Minibinder mutants against an archaeal BlaI/MecI/CopY family regulator

The target is a BlaI/MecI/CopY family transcriptional regulator from Archaea.

Target sequence: MDYRRLEGDEAVDHILQVLREAGRPLTTKEVQEETEKRRVQCPDSTVVFLNRLRRKGVIEGERSRERRGWVWWVQP

Starting binder sequence: DLNTDDYEFYVDSEWDYNKNRWVYMLTGMKKGAPDSYSPSVLLYQENGKLFAISSEYSKEDIEKLIKAAQEQGLLPPNQ

In silico complex, binder last:
Amino acid sequence: MDYRRLEGDEAVDHILQVLREAGRPLTTKEVQEETEKRRVQCPDSTVVFLNRLRRKGVIEGERSRERRGWVWWVQP
Amino acid sequence: DLNTDDYEFYVDSEWDYNKNRWVYMLTGMKKGAPDSYSPSVLLYQENGKLFAISSEYSKEDIEKLIKAAQEQGLLPPNQ
Repeated sequence: MDYRRLEGDEAVDHILQVLREAGRPLTTKEVQEETEKRRVQCPDSTVVFLNRLRRKGVIEGERSRERRGWVWWVQP
Repeated sequence: DLNTDDYEFYVDSEWDYNKNRWVYMLTGMKKGAPDSYSPSVLLYQENGKLFAISSEYSKEDIEKLIKAAQEQGLLPPNQ
């Protein structure tokens, strides 16, 4: 695969940038699609990495019945 | 006392290129209850079977959730 694998702080910065630029909560699929558009890969699968960042308090995440899964965002 | 008929299930899925396996986020949202009380389990597929990445729930409850989602066609069947 011709995608660059992100590690460490660069991976965190990627997620923060994606969520900040969106300006709204994104589903896991939306984060995954933006990551693919930028031709990069998260250190783990997207959902595992997002959940790890949420547990660390780096990003916010919650289950959404309306979005039929998890949504993720950053505090303004 | 998990009654799977009371739940709506949702699955996020992704191929994990680092570990070369399928990963799923299974969320069960109980009808009429707040979303924050709904079970959510991270799973991976290995050797045609699904395993939990985390285990906040009992093994029995995880198995019930997996089976219910498989019966609805949201997760692959055991092989």

All structures and binding effects described here are computed predictions, and none has been measured.

Mutant 1. I'd call M29F a winner for predicted binding, by a wide margin over the starting design. Met29, on the binder's second strand, rests against target Arg63, Ser64 and Arg65. Phe29 keeps those contacts and also reaches target Arg68, while binder Thr27 loses its hydrogen bond to target Trp70. A flat, rigid ring probably fits among the long arginine side chains better than a flexible methionine does. M29F is carried forward.

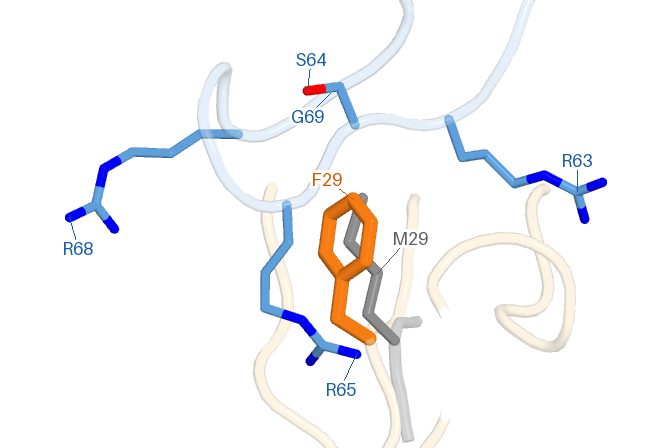
M29F, with the old side chain in gray, the new one in orange, and target Arg63, Ser64, Arg65, Arg68 and Gly69 in blue. In every panel, a dashed line is a polar contact in that particular model; the text follows the consensus of the predictions, so the two can differ.

Mutant 2. The mutation modeled here is D12E, and it appears to enhance binding greatly. Asp12, on the binder's first strand, only grazes target Thr28. Glu12 lies against target Gly69 and hydrogen-bonds to the backbone of Trp70, and nearby binder Glu14 gains a hydrogen bond to the backbone of target Val47. The charge is unchanged, so the likely benefit is reach: an extra methylene brings the carboxylate up to the target's main chain. D12E is kept.

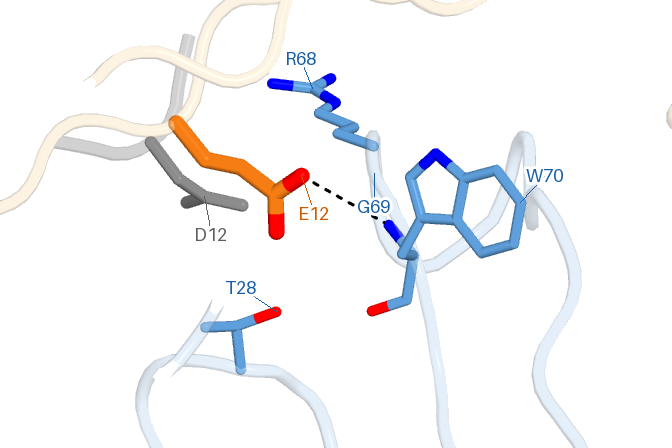
D12E beside target Thr28, Arg68, Gly69 and Trp70.

Mutant 3. The predicted binding change for E12I/K30A is a decrease. Binder Ile12 touches target Thr28 but gives up the Gly69 contact and the Trp70 backbone bond. Binder Ala30 keeps the hydrogen bond that Lys30 makes to target Arg65 through its own main chain. Several other contacts shift, with binder Phe29 trading target Arg68 for Gly69. Loss of the carboxylate at position 12 is the likelier cause, though neither mutation is tested alone. Both are dropped.

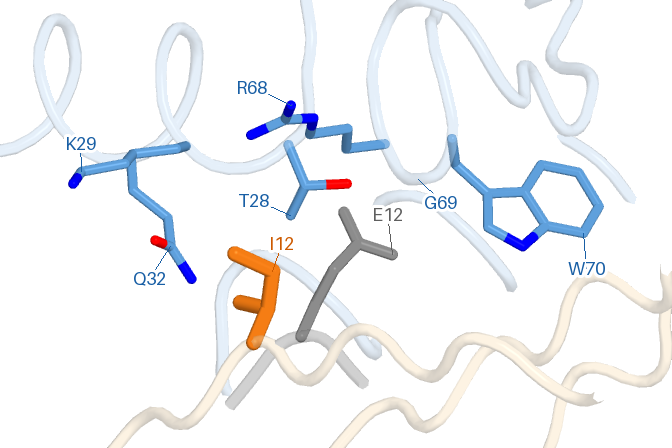
E12I with target Thr28, Lys29, Gln32, Arg68, Gly69 and Trp70.

Mutant 4. S54D is annotated as neutral for predicted affinity. Ser54, in a binder loop, brushes target Arg55, whereas Asp54 forms a salt bridge with target Arg52. Meanwhile binder Asp35 loses its packing against target Ser64 and Arg65 and its hydrogen bond to the Arg65 backbone. The gain and losses may cancel, or a salt bridge at the rim may be worth little in water. The best design so far keeps Ser54.

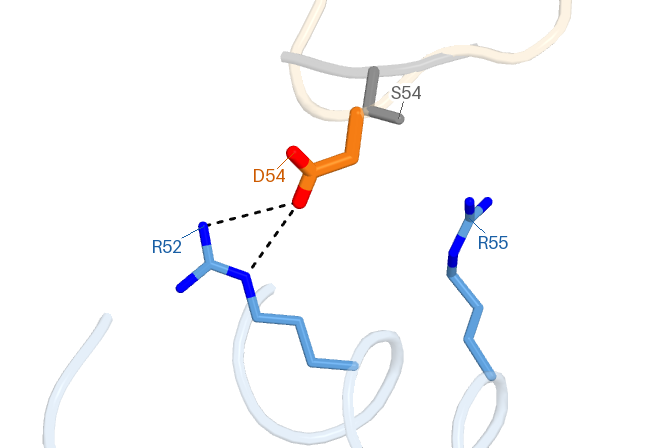
S54D with target Arg52 and Arg55.

Mutant 5. On assessment, the S36R binder is predicted to perform like the best design so far. Binder loop residue Ser36 has only glancing contact with target Glu62 and Arg63. Arg36 hydrogen-bonds to Arg63, but through its own backbone, and forms no salt bridge with Glu62. The long, charged side chain seems to find little to do. Ser36 stays.

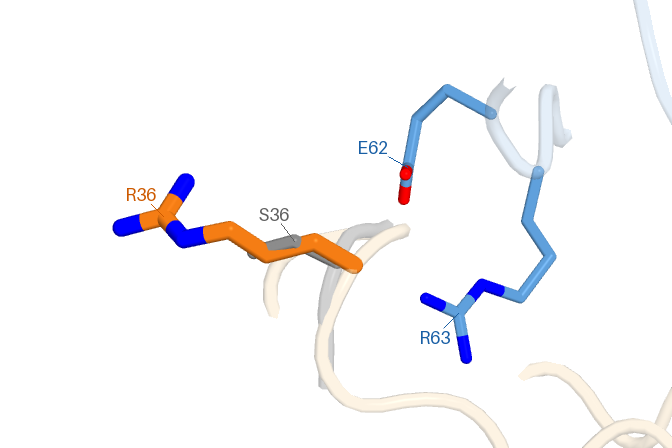
S36R near target Glu62 and Arg63.

Mutant 6. Here is the call for S40A: predicted binding is down. Ser40, on the binder's third strand, sits against target Arg63 and Trp70 and hydrogen-bonds to Trp70. Ala40 keeps the packing but has no hydroxyl for the bond. Binder Thr27 regains its own hydrogen bond to Trp70, and binder Phe29 loses touch with target Arg68. The serine hydroxyl appears to matter in a way that the Thr27 bond cannot make up for. Ser40 is kept.

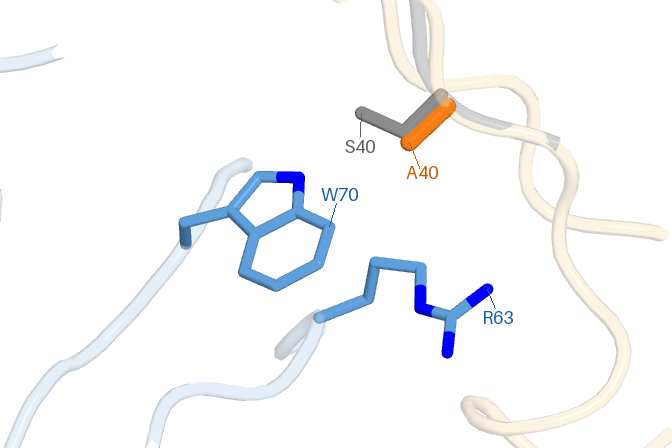
S40A with target Arg63 and Trp70.

Mutant 7. I'd call D16T/V23T neutral for predicted binding. Binder Asp16, on the first strand, touches target Ser45 and lies close to the like charge of target Asp44. Thr16 removes that pairing and contacts both residues. On the binder's second strand, Thr23 meets Ser45 as Val23 does. However, hydrogen bonds are lost from binder Glu14 to the target Val47 backbone and from binder Asn18 to target Arg5, which may offset any relief of repulsion. Neither mutation is kept.

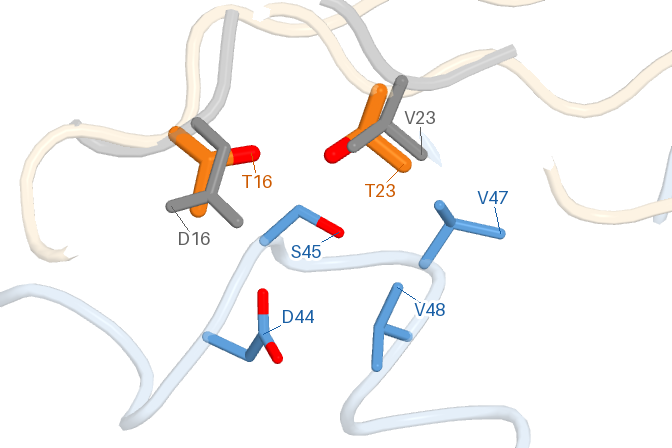
D16T/V23T with target Asp44, Ser45, Val47 and Val48.

Mutant 8. Modeled in this case is M25A, and it appears to leave binding essentially unaffected. Met25, on the binder's second strand, lies against target Val47 and Trp70, which Ala25 scarcely reaches. Binder Glu14 also loses its bond to the Val47 backbone. Removing a hydrophobic contact would ordinarily carry a cost, and the contacts do not explain why none shows here. The best design so far retains Met25.

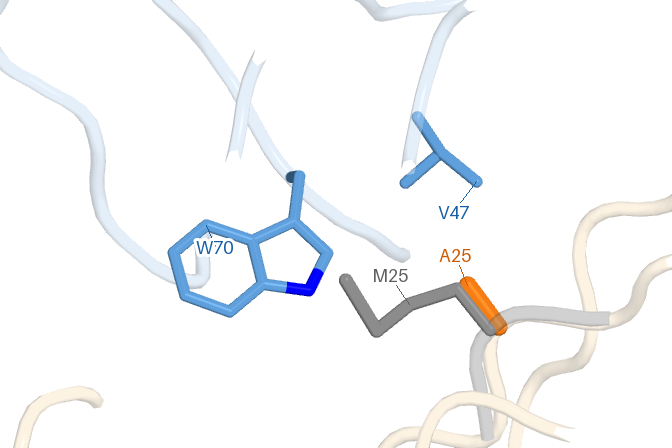
M25A with target Val47 and Trp70.

Mutant 9. For S36R/P39I, the computed change in binding is an increase. Neither new binder side chain does much directly: Arg36 has no lasting target contact, and Ile39, replacing a third-strand proline that has none either, only skims target Arg63. Elsewhere, binder Glu8 gains a salt bridge with target Arg65, and binder Ser38 now bonds to Arg63 through its side chain instead of its backbone. Binder Phe29 and Asp35 lose contact with target Arg68 and Ser64, respectively. Since S36R alone is neutral, the gain probably comes from P39I or from the combination. Proline lacks a backbone NH and suits strands poorly, so replacing it may let its neighbors settle better. Both mutations are carried forward.

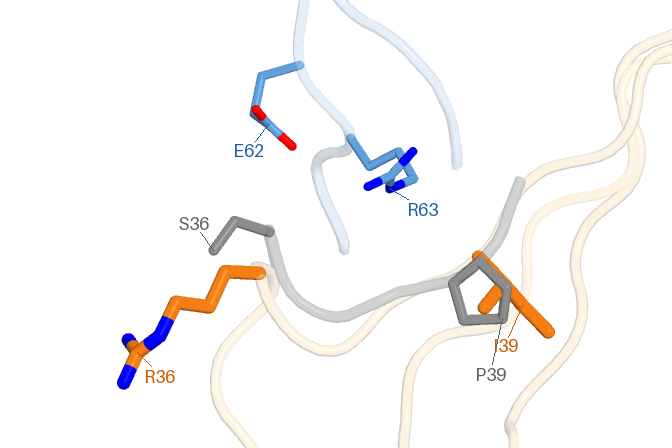
S36R/P39I with target Glu62 and Arg63.

Mutant 10. The annotation for E14Y is affinity-reducing, as predicted against the best design so far. Glu14, on the binder's first strand, fits against target Gln32, Ser45 and Thr46, and hydrogen-bonds to the Thr46 side chain and the backbones of Thr46 and Val47. Tyr14 makes none of these bonds and leans on target Thr28 and Val47 instead. Binder Glu12 also loses its bond to the target Trp70 backbone. This site at the start of a target helix probably offers free backbone NH groups, which suit a carboxylate better than an aromatic ring. Glu14 stays.

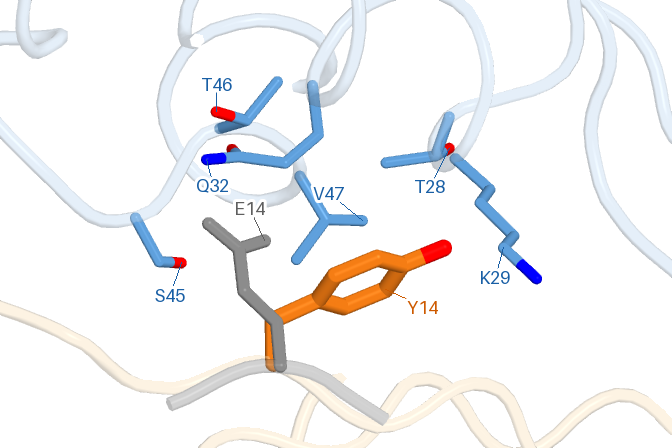
E14Y among target Thr28, Lys29, Gln32, Ser45, Thr46 and Val47.

Mutant 11. With M25I/D35W assessed, the binder is expected to fall far short of the best design so far. Binder loop residue Asp35 holds target Arg65 by a salt bridge, packing and a hydrogen bond to its backbone. Trp35 exchanges all of this for contact with target Glu62. Binder Ile25 keeps target Val47 but loses Trp70, and binder Leu42 loses target Asn51. Because position 25 tolerates alanine, I suspect the lost grip on Arg65, although a branched isoleucine could do harm of its own. Both mutations are dropped.

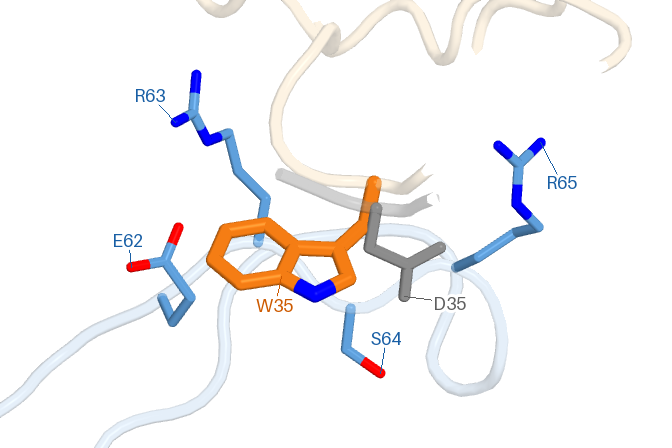
D35W with target Glu62, Arg63, Ser64 and Arg65.

Mutant 12. The call for E8S/Y17F is that predicted binding is sharply down. Ser8, on the binder's first strand, loses the Glu8 salt bridge to target Arg65 and finds no stable partner. Binder loop residue Tyr17 lightly touches target Gln41, whereas Phe17 rests on target Lys29. The whole binder also docks differently, so these contacts may be consequences of the shift as much as causes. Losing the charge, the tyrosine hydroxyl or both could be responsible. Neither mutation is kept.

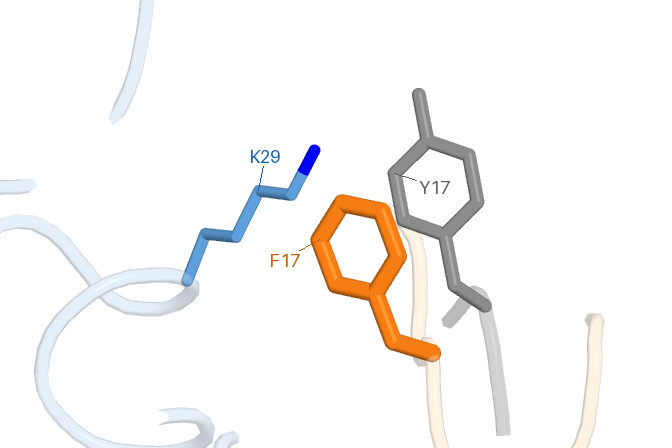
Y17F with target Lys29, with the old binder superimposed on the new pose.

Mutant 13. I'd call I39Y neutral for modeled binding. Binder Ile39 is only marginally in contact with target Arg63, and Tyr39 has no persistent target contact, though neighboring binder Ser40 picks up packing against Arg63. This fits the idea that position 39 matters more for the shape of the strand than for what its side chain touches. Ile39 remains.

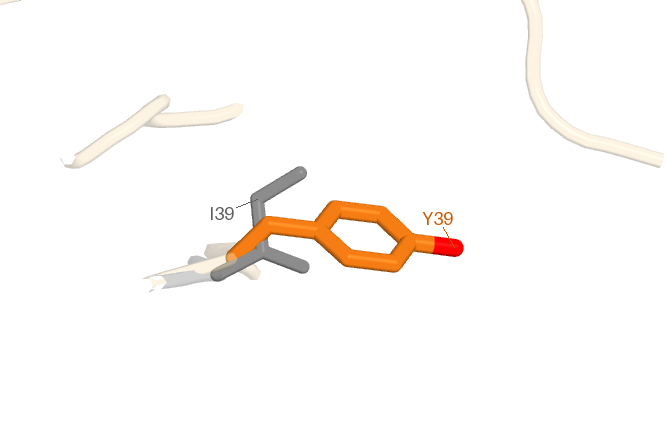
I39Y, with no target residue close enough to be drawn.

Mutant 14. What is modeled here is Y10F, and it appears to leave binding about where it is. On the binder's first strand, Tyr10 and Phe10 both lie against target Arg68. The ring seems sufficient for that contact, with the hydroxyl adding little. The best design so far keeps Tyr10.

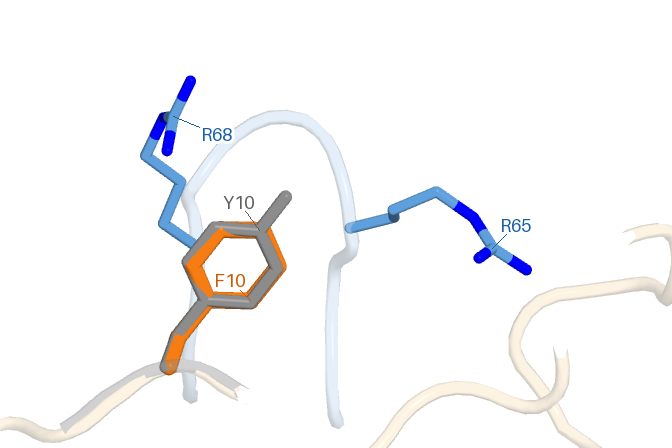
Y10F with target Arg65 and Arg68.

Mutant 15. The predicted binding change for S38L/I39F is a large decrease. On the binder's third strand, Leu38 replaces the Ser38 hydrogen bond to target Arg63 with simple packing, while Phe39, like Ile39, hardly meets that arginine. Binder Asp35 also loses its bond to the backbone of target Arg65. Since the similar tyrosine is tolerated at position 39, the bulky, nonpolar leucine is the likelier cause, but it is not tested alone. Both mutations are dropped.

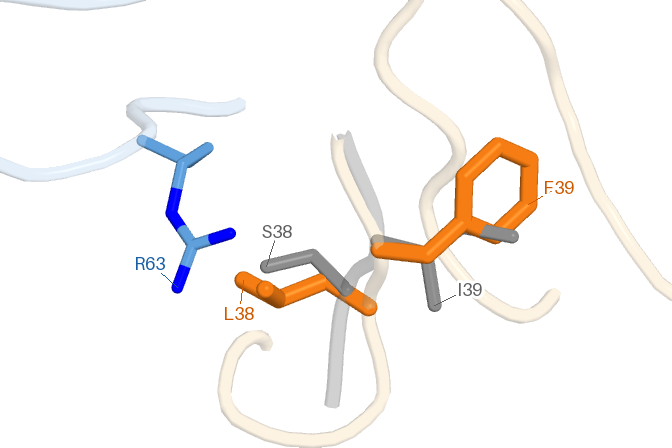
S38L/I39F with target Arg63.

Mutant 16. M25A, now in the design that carries S36R/P39I, is annotated as neutral for computed affinity. Binder Ala25 still contacts target Val47 but loses Trp70. Binder Glu12 loses its contact with target Gly69 and its bond to the Trp70 backbone, and binder Glu14 loses its bond to the Val47 backbone. The contacts again do not explain the tolerance, which cautions against treating any one modeled hydrogen bond as essential. Met25 is retained.

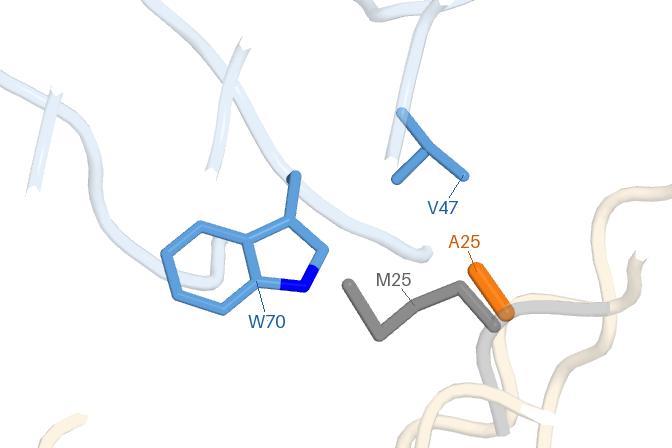
M25A beside target Val47 and Trp70.

The best design overall is mutant 9, which carries D12E/M29F/S36R/P39I. It is predicted to bind far better than the starting design, and its interface is modeled with confidence.

Final binder sequence: DLNTDDYEFYVESEWDYNKNRWVYMLTGFKKGAPDRYSISVLLYQENGKLFAISSEYSKEDIEKLIKAAQEQGLLPPNQ

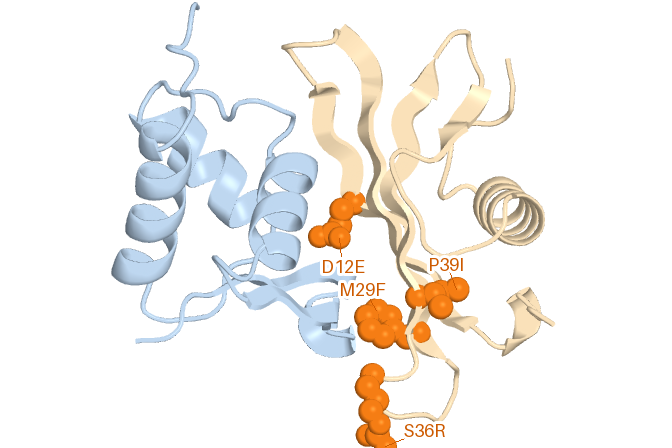
The whole final complex, with the target in pale blue, the binder in pale orange, and the side chains that differ from the start as orange spheres.

The predictions favor a binder whose strands span two regions of the target: the helix start around Ser45 to Val47, and the arginine-rich stretch from Arg63 to Trp70. Single mutations give the clearest support to four binder positions. Position 29 favors an aromatic ring against target Arg63 to Arg65. Position 12 favors glutamate, long enough to reach target Gly69 and Trp70. Position 14 favors a carboxylate at the backbone of target Thr46 and Val47, and position 40 a small hydroxyl side chain beside target Trp70.

Paired mutations suggest, less firmly, keeping acidic residues at binder positions 8 and 35 for target Arg65, serine at 38 for target Arg63, and a strand-compatible residue in place of proline at 39. The binder has room for variation at position 25, which accepts alanine, and at position 10, which accepts phenylalanine. Adding a peripheral salt bridge or removing a like-charge pair brings no net predicted gain in these mutants. Above all, the predictions disfavor replacing the binder's hydrogen-bonding acids and serines with hydrophobic or aromatic side chains, even when the replacement still touches the target.